The target is the flagella basal body P-ring formation protein FlgA from Caminibacter.

Target sequence: MPKKYKTIKFLFTPKNPYGNIKIDNKFYYIKINAKLPVFIATTIIKQNSPILENINVIKKEINFKRFYSKPLDKIKKDLIASKIISKNSIITTLNTKKAPLVLRGENVNVTIKSKNITITTTAKALKDGNIGDIINIEMNKRIYKAIVVNKNQVELK

Starting nanobody, numbered sequentially along the chain: QVQLVESGGGLVQAGGSLRLSCGASGTSFEIYAWGWYRQASGKQRELVASILDGTPGGYADSVKGRFTISRDNAKNTVYLQMNSLKPEDTAVYYCKAYYWRRGRLYEYWGQGTQVTVSS

Predicted structure:
């Protein structure tokens, strides 16, 4: 294999740690014996919970292997679990998401406007939402439609 | 506003023990996670121990088996029991609170407490 290259193209999926690669205009058969840095859950992480480096995940090197979903290489500030994550699971694009402005199941501030009167109260969001989304909320055992206007804030329709 | 107050630092001889405490005020809601960090003179601040939902998240290798983190959710307080102290444990110890509310994470630091271990 060349020590320097301008282009490299893998001609195999990451399902197997071996295969042909194209470097410039030459083909090489390789077997990957490398460590891959990943993040591993150190405890169970509930859905919609924050993912925090060195608190509930740690960076660990594992032998390169086939992955069904891409392992994350960085824990961003707004990263949350998209589903329950078992202890020792690898943190991937499949089990994480960016926190939306409103999370399903969380309490939100509700603004009710009527002419010159503004009333604020709280309700339970029944759907994830970003700015401008119309979502159902539950307030006093009744369901209403509201527009997401900010982080954890909705305006009644 | 969440505010953190550390206590329990001091001077101790090698082999001794100290118990650090850190309490959160300014909220009625439970702190999501806690960390204890330390910073020795001329060095970078490092995580010593962390705890989530009453289960320790981890310990630095240098303190495993000697330090124990715990929390009291009713008091919104985290503790660090430090046993078999060594001179290299000398540092300013900081607590950190991870406050999770309405899908948002807030981070708060204490002002620190000095731990000095003499040989």
């Amino acid at each position: 294999m060349p020590k320097k290259y301008k282009t490299i193209k893998f001609l195999f999926t990451p399902k197997n740690p071996y295969g042909n690669i194209k470097i410039d205009n030459k083909f090489y058969y390789i077997k990957i014996n490398a460590k891959l840095p990943v993040f591993i859950a150190t405890t169970i992480i509930k859905q919609n919970s924050p993912i925090l480096e060195n608190i509930n995940v740690i960076k660990k090197e594992i032998n390169f292997k086939r992955f069904y979903s891409k392992p994350l290489d960085k824990i961003k500030k707004d990263l949350i679990a998209s589903k329950i994550i078992s202890k020792n699971s690898i943190i991937t694009t499949l089990n994480t998401k960016k926190a939306p402005l409103v999370l399903r199941g969380e309490n939100v501030n509700v603004t009710i406007k009527s002419k010159n009167i503004t009333i604020t109260t709280t309700a339970k969001a029944l759907k994830d939402g970003n700015i401008g989304d119309i979502i159902n909320i539950e307030m006093n055992k009744r369901i209403y439609k509201a527009i997401v206007v900010n982080k954890n804030q909705v305006e009644l329709k | 506003q969440v505010q953190l107050v550390e206590s329990g630092g001091g001077l101790v001889q090698a082999g001794g023990s100290l118990r650090l405490s850190c309490g959160a005020s300014g909220t009625s809601f439970e702190i999501y996670a806690w960390g204890w960090y330390r910073q020795a003179s001329g060095k970078q601040r490092e995580l010593v121990a962390s705890i989530l939902d009453g289960t320790p998240g981890g310990y630095a290798d240098s303190v495993k088996g000697r330090f124990t983190i715990s929390r009291d959710n009713a008091k919104n307080t985290v503790y660090l029991q430090m046993n078999s102290l060594k001179p290299e444990d000398t540092a300013v110890y900081y607590c950190k609170a991870y406050y999770w509310r309405r899908g948002r994470l807030y981070e708060y630091w204490g002002q620190g407490t000095q731990v000095t271990v003499s040989s």

All structures and binding effects are computational predictions, not experimental measurements.

The first candidate is Ala33→Pro + Leu52→Ser. In the binder, Ala33 of CDR1 grazes target Ile55, and Leu52 of CDR2 brushes target Thr43 and Asn56. Carrying both replacements, the nanobody is predicted to bind far more weakly than the starting design, which remains the parent sequence. No reliable pose emerges. Proline may distort the backbone, but its effect cannot be separated from that of serine.

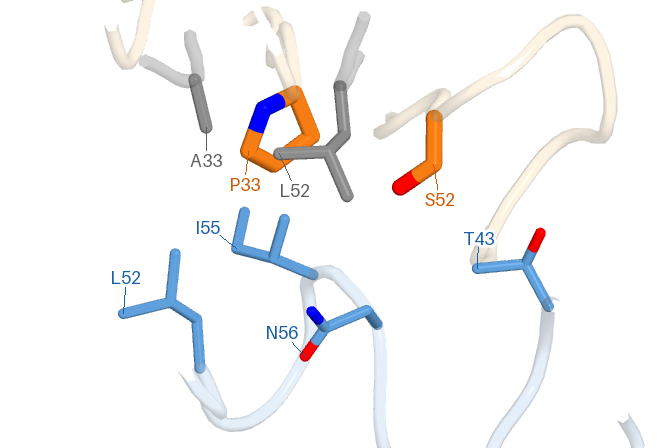
Ala33→Pro + Leu52→Ser, with old side chains in gray, new ones in orange and target Thr43, Leu52, Ile55 and Asn56 in blue. Here and below, any dashes link polar atoms that lie close in one sampled model; only those that persist from model to model count as bonds in the text.

Trp100→Met + Arg104→Trp alters CDR3. Binder Trp100 rests on target Pro50 and Ile80, while Arg104 hydrogen-bonds to the target backbone at Pro100 and Leu101 and lies against the like-charged Lys151. The pair amounts to a predicted downgrade in binding. Met100 keeps only Pro50. Trp104 contacts target Pro100, Leu101, Lys151 and Asn152, exchanging the hydrogen bond to Pro100 for one to Asn152. The added packing apparently fails to offset the losses, though either replacement could be responsible.

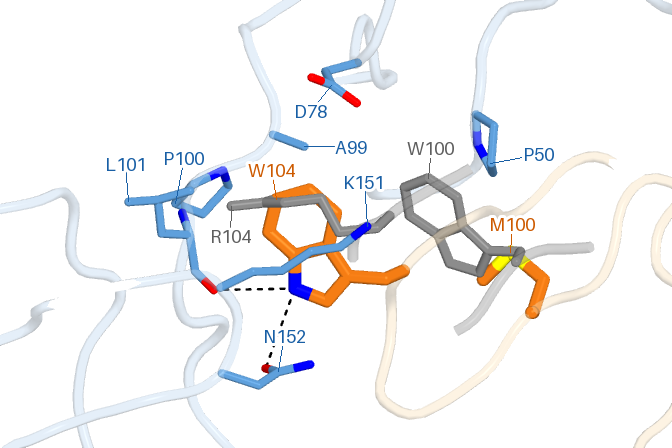
Trp100→Met + Arg104→Trp beside target residues including Pro50, Pro100, Leu101, Lys151 and Asn152.

Tyr32→Leu replaces a CDR1 ring that lies across target Pro50 and Leu52. The computed affinity comes out behind that of the parent sequence. Leu32 reaches only Pro50, although binder Leu52 gains contact with target Ile55. A broad, flat ring probably spans this nonpolar patch better than a shorter, branched side chain.

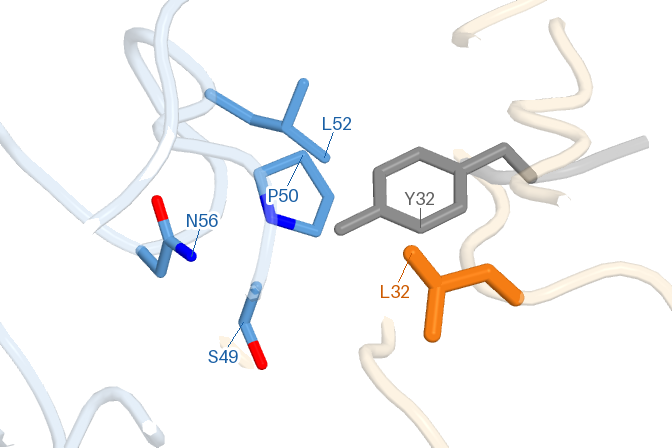
Tyr32→Leu with target Ser49, Pro50, Leu52 and Asn56.

Arg101→Lys + Leu105→Met changes two CDR3 residues, the first in marginal contact with target Asn152 and the second seated on target Leu52. This binder is a comparable hit to the parent sequence in the prediction and is not retained. Lys101 has no persistent partner, and Met105 touches target Pro50 as well as Leu52. Preserving the charge at one site and the hydrophobicity at the other may explain the tolerance.

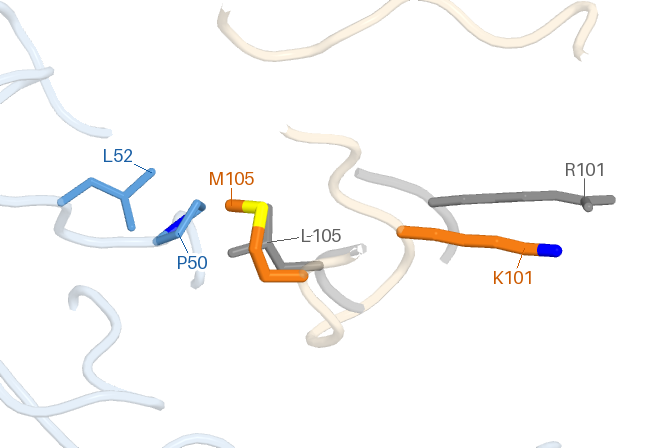
Arg101→Lys + Leu105→Met with target Pro50 and Leu52, the old binder superimposed on the new pose.

Gly58→Ile adds a side chain at a CDR2 position that has no stable contact with the target. The predicted change in binding is an increase. Ile58 packs against target Asn54 and Ile55, and binder Ala33 and Leu52 also settle onto Ile55. The gain plausibly comes from enclosing that hydrophobic target side chain more fully. This candidate becomes the parent sequence.

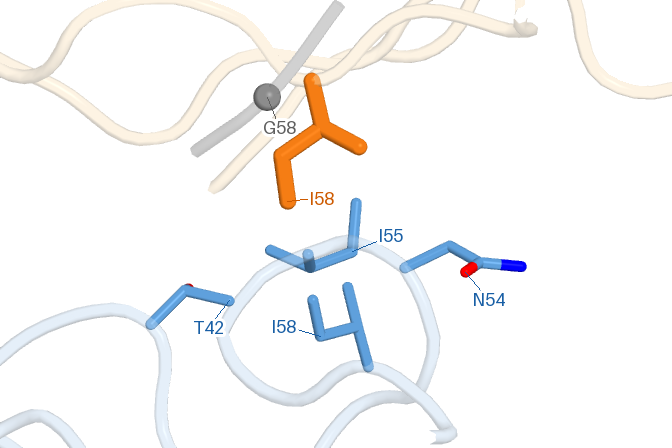
Gly58→Ile with the target's Thr42, Asn54, Ile55 and Ile58.

Tyr98→Phe removes the hydroxyl from a CDR3 ring that contacts target Leu52 and Ile55. With it introduced, the modelled affinity holds about steady, and the parent sequence is kept. Phe98 makes the same contacts, although binder Ala33 eases away from Ile55. The ring appears to matter more than its hydroxyl, as expected against aliphatic partners.

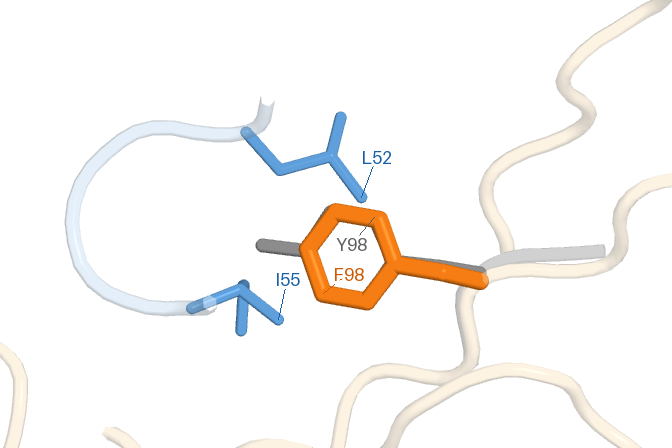
Tyr98→Phe with target Leu52 and Ile55.

In Ala33→Ser + Ser50→Lys, the outgoing alanine rests on target Ile55, and the outgoing CDR2 serine hydrogen-bonds to the backbone of target Asn54. Carrying this pair, the binder is expected to be far weaker than the parent sequence. It cannot be placed on the target with confidence. A long, charged lysine may fit poorly here, or serine may disfavor the nonpolar contact at position 33.

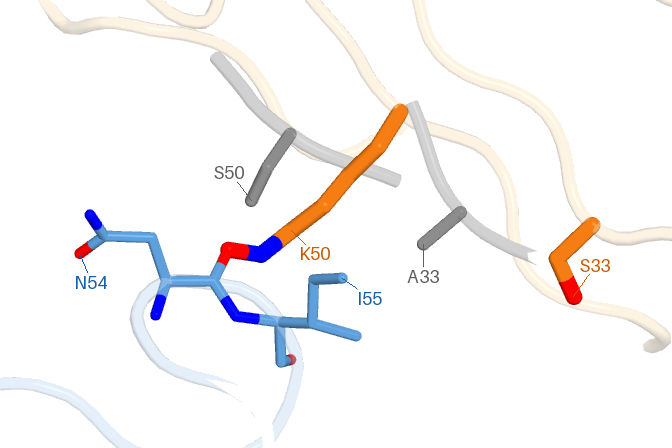
Ala33→Ser + Ser50→Lys with target Asn54 and Ile55.

Tyr32→Phe + Thr55→Leu modifies the ring over target Pro50 and Leu52, along with a CDR2 threonine that skims target Thr43. The combination is best regarded as neutral for predicted binding and is not adopted. Phe32 keeps both partners, and Leu55 packs against Thr43. The hydrogen bond to target Asn152 passes from binder Arg102 to Arg104. The result is consistent with a six-membered aromatic ring being sufficient at position 32.

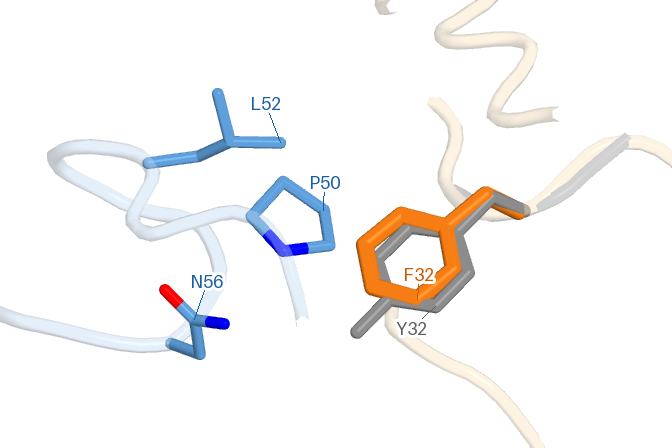
Tyr32→Phe with target Pro50, Leu52 and Asn56, the old binder superimposed on the new pose.

Tyr32→Leu + Ile58→Asp replaces the same ring and the isoleucine lying against target Asn54 and Ile55. Set against the parent sequence, the computed affinity comes out far behind. Leu32 again misses target Leu52, and Asp58 makes no lasting contact. New CDR3 contacts with target Leu103 and Glu106 do not compensate. The loss exceeds that of Tyr32→Leu alone in the earlier background, suggesting that a carboxylate is a poor neighbor for target Ile55.

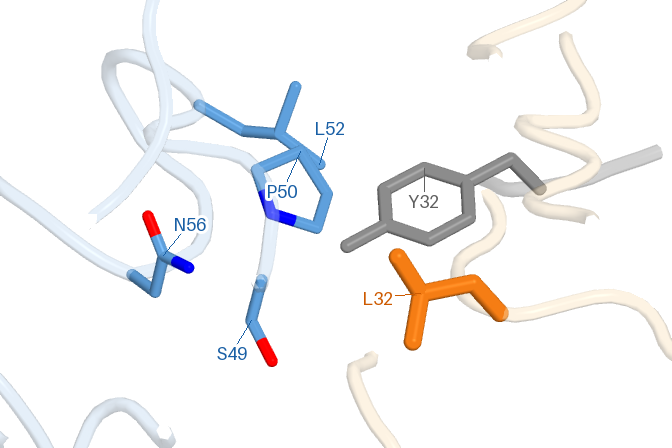
Tyr32→Leu beside target Ser49, Pro50, Leu52 and Asn56.

Ser50→Asn + Trp100→Asn exchanges the serine bonded to the backbone of target Asn54 and the tryptophan on target Pro50 and Ile80. The result is a predicted hit comparable to the parent sequence, which stays in place. Asn50 preserves the hydrogen bond and touches target Ile55, while Asn100 loses Ile80. Binder Tyr32 gains hydrogen bonds to target Asn56 and the Pro50 backbone, and binder Arg101 forms a salt bridge with target Glu106. These polar gains may balance the lost packing.

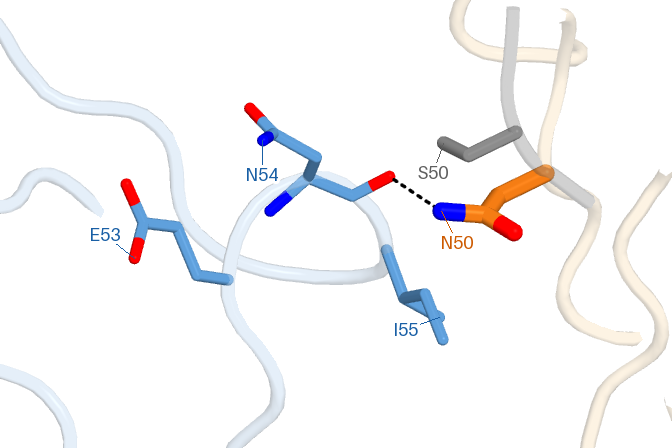
Ser50→Asn with target Glu53, Asn54 and Ile55.

Leu52→Val + Tyr98→Phe shortens the binder leucine that contacts target Ile55 and revisits the ring on target Leu52 and Ile55. Computed binding shows an increase, and both replacements enter the parent sequence. Val52 meets target Ile55 and Asn56, while Phe98 keeps the ring's contacts. Binder Tyr32 adds packing with target Ser49 and hydrogen bonds to Asn56 and the Pro50 backbone, although binder Ala33 loosens from Ile55 and Ser50 loses its bond to Asn54. Because Tyr98→Phe alone is neutral, valine is the likelier cause, perhaps letting the neighboring loops seat more closely.

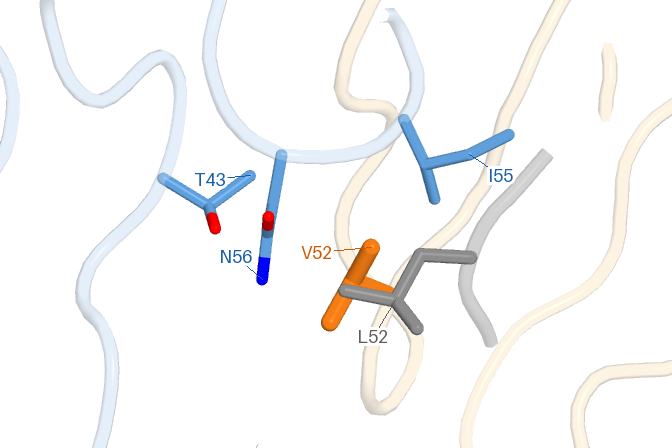
Leu52→Val with target Thr43, Ile55 and Asn56.

Gly54→Asn affects a CDR2 glycine with no regular partner on the target. With it introduced, the predicted affinity is essentially unchanged, and the candidate is set aside. The asparagine also stays clear of the target, which probably explains the tolerance. Elsewhere, binder Arg104 gains hydrogen bonds to the target backbone, while binder Asp53 and Arg102 lose their links to target Lys46 and Asn152, respectively.

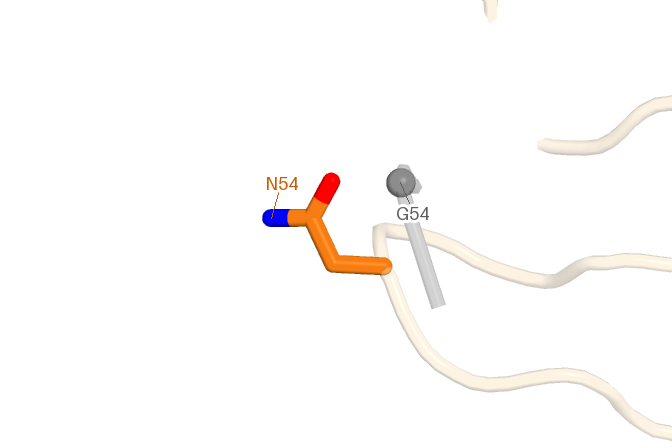
Gly54→Asn, with no target residue near enough to be shown.

Gly57→Leu + Arg102→Ile replaces residues in CDR2 and CDR3 whose backbones hydrogen-bond to target Thr42 and Asn152, respectively. Carrying both, the binder is predicted to be much weaker than the parent sequence. No dependable pose is obtained, so contacts cannot explain the loss or assign it to either replacement.

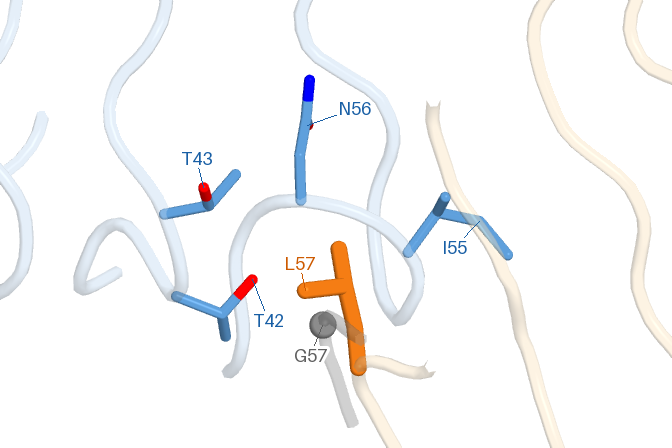
Gly57→Leu with target Thr42, Thr43, Ile55 and Asn56.

Tyr32→His + Ala33→Val changes adjacent CDR1 residues. The tyrosine now engages target Ser49, Pro50, Leu52 and Asn56, whereas the alanine only grazes target Leu52 and Ile55. The pair represents a large downgrade in modelled binding. His32 holds none of the tyrosine's contacts, and Val33 remains marginal. Binder Leu47 and Trp100 gain contacts with target Ile55 and Asn48, respectively, without rescuing the design. Losing the tyrosine is a plausible cause, though valine may contribute.

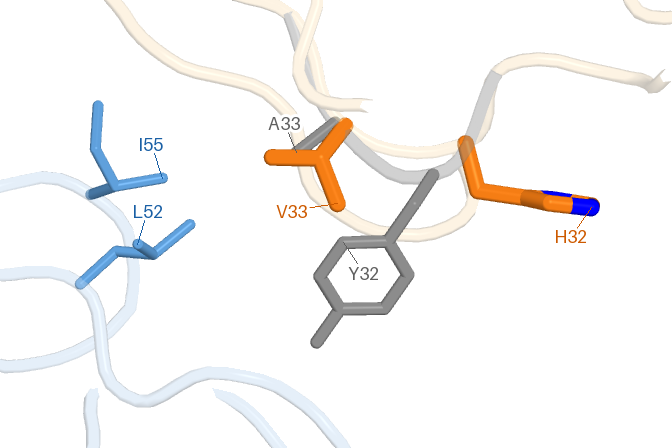
Tyr32→His + Ala33→Val with target Leu52 and Ile55, the old binder superimposed on the new pose.

Asp53→Tyr replaces a CDR2 aspartate that forms a salt bridge with target Lys46. The predicted affinity comes out about even with that of the parent sequence, which is retained. Tyr53 lies along Lys46 and hydrogen-bonds to target Ser49, apparently a fair exchange for the charge pair.

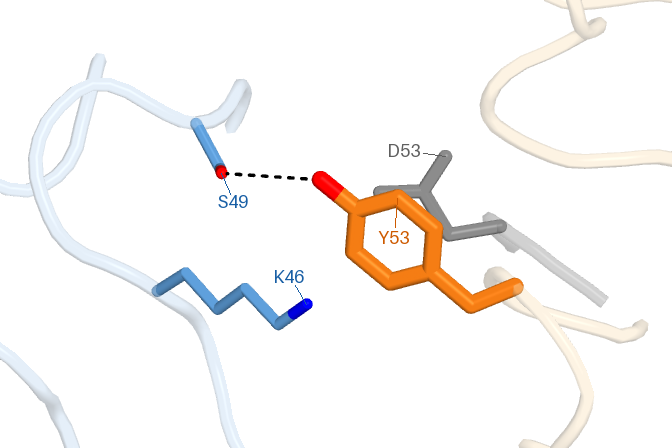
Asp53→Tyr with target Lys46 and Ser49.

Pro56→Gly + Gly103→Leu involves a CDR2 proline that brushes target Thr43 and a CDR3 glycine in faint contact with target Ala99, Leu103 and Glu106. This binder is predicted to be a stronger hit and becomes the parent sequence. Gly56 has no stable contact, but the new leucine packs against the target's Asn48 and Leu103. Binder Ser50 and Trp100 gain hydrogen bonds to the target backbone at Asn54 and Asn48, and Val52 reaches target Thr43. The salt bridge to target Lys46 and bonds to the backbones of target Pro50 and Ile55 are lost. Leucine probably fills unused space, although a more flexible CDR2 may also help.

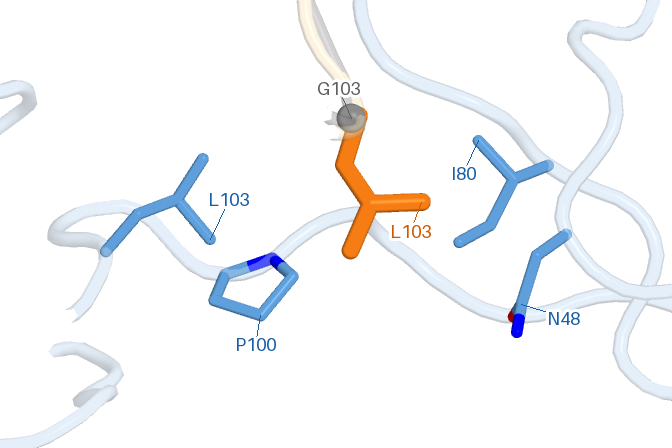
Gly103→Leu with target Asn48, Ile80, Pro100 and Leu103, the old binder superimposed on the new pose.

Gly54→Asn recurs in this background, where the glycine still lacks a target partner. The computed change in binding is negligible, and the replacement is not kept. The asparagine again makes no sustained contact, consistent with a position outside the interface.

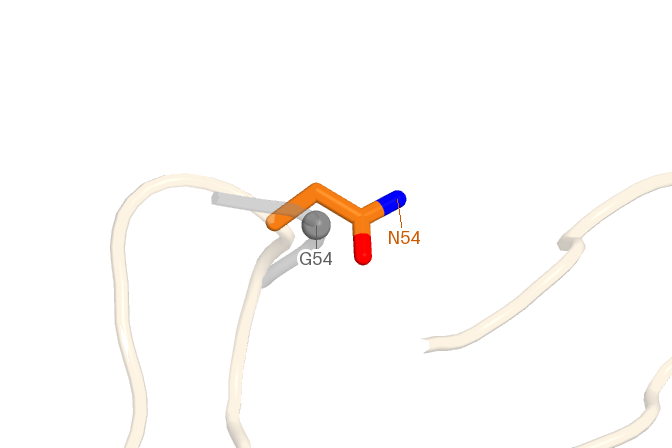
Gly54→Asn, with no target residue within drawing range.

Gly57→Ala adds a methyl group to a CDR2 residue that no longer holds a steady contact with the target. With it introduced, the expected affinity stays about level, and the parent sequence stands. Ala57 likewise finds no partner, suggesting that a small side chain fits but adds little.

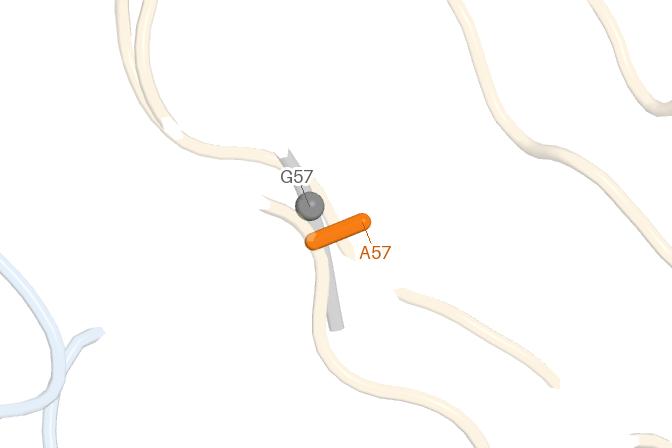
Gly57→Ala, with no target residue close enough to appear.

The best design overall carries Leu52→Val + Pro56→Gly + Gly58→Ile + Tyr98→Phe + Gly103→Leu. It has a confidently modelled interface and is predicted to bind far better than the starting nanobody.

Final sequence: QVQLVESGGGLVQAGGSLRLSCGASGTSFEIYAWGWYRQASGKQRELVASIVDGTGGIYADSVKGRFTISRDNAKNTVYLQMNSLKPEDTAVYYCKAFYWRRLRLYEYWGQGTQVTVSS

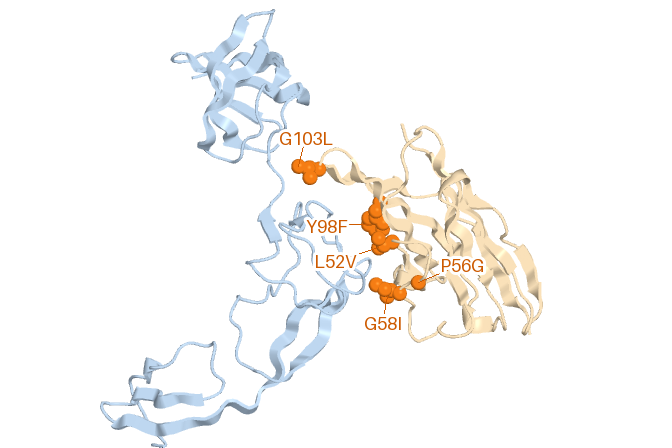
The final complex, with the target in pale blue, the binder in pale orange and side chains that differ from the start as orange spheres.

The predictions favor a binder that covers target Pro50, Leu52 and Ile55 with well-fitted nonpolar groups. On the binder, this means tyrosine or phenylalanine at positions 32 and 98, isoleucine at 58, leucine or methionine at 105, and probably a compact valine at 52. Leucine at 103, tested only alongside glycine at 56, extends the packing to target Asn48 and Leu103. Around this core, binder Ser50, Trp100 and Arg104 donate hydrogen bonds to the target backbone, although asparagines at 50 and 100 are tolerated together. The replacements tried at binder positions 53 to 55 offer no evident gain.

The predictions disfavor leucine at binder position 32 and probably aspartate at 58. Histidine at 32, proline, serine or valine at 33, lysine at 50, serine at 52, leucine at 57 and isoleucine at 102 also warrant caution. Each accompanies a large predicted loss, but only as one of a pair of replacements.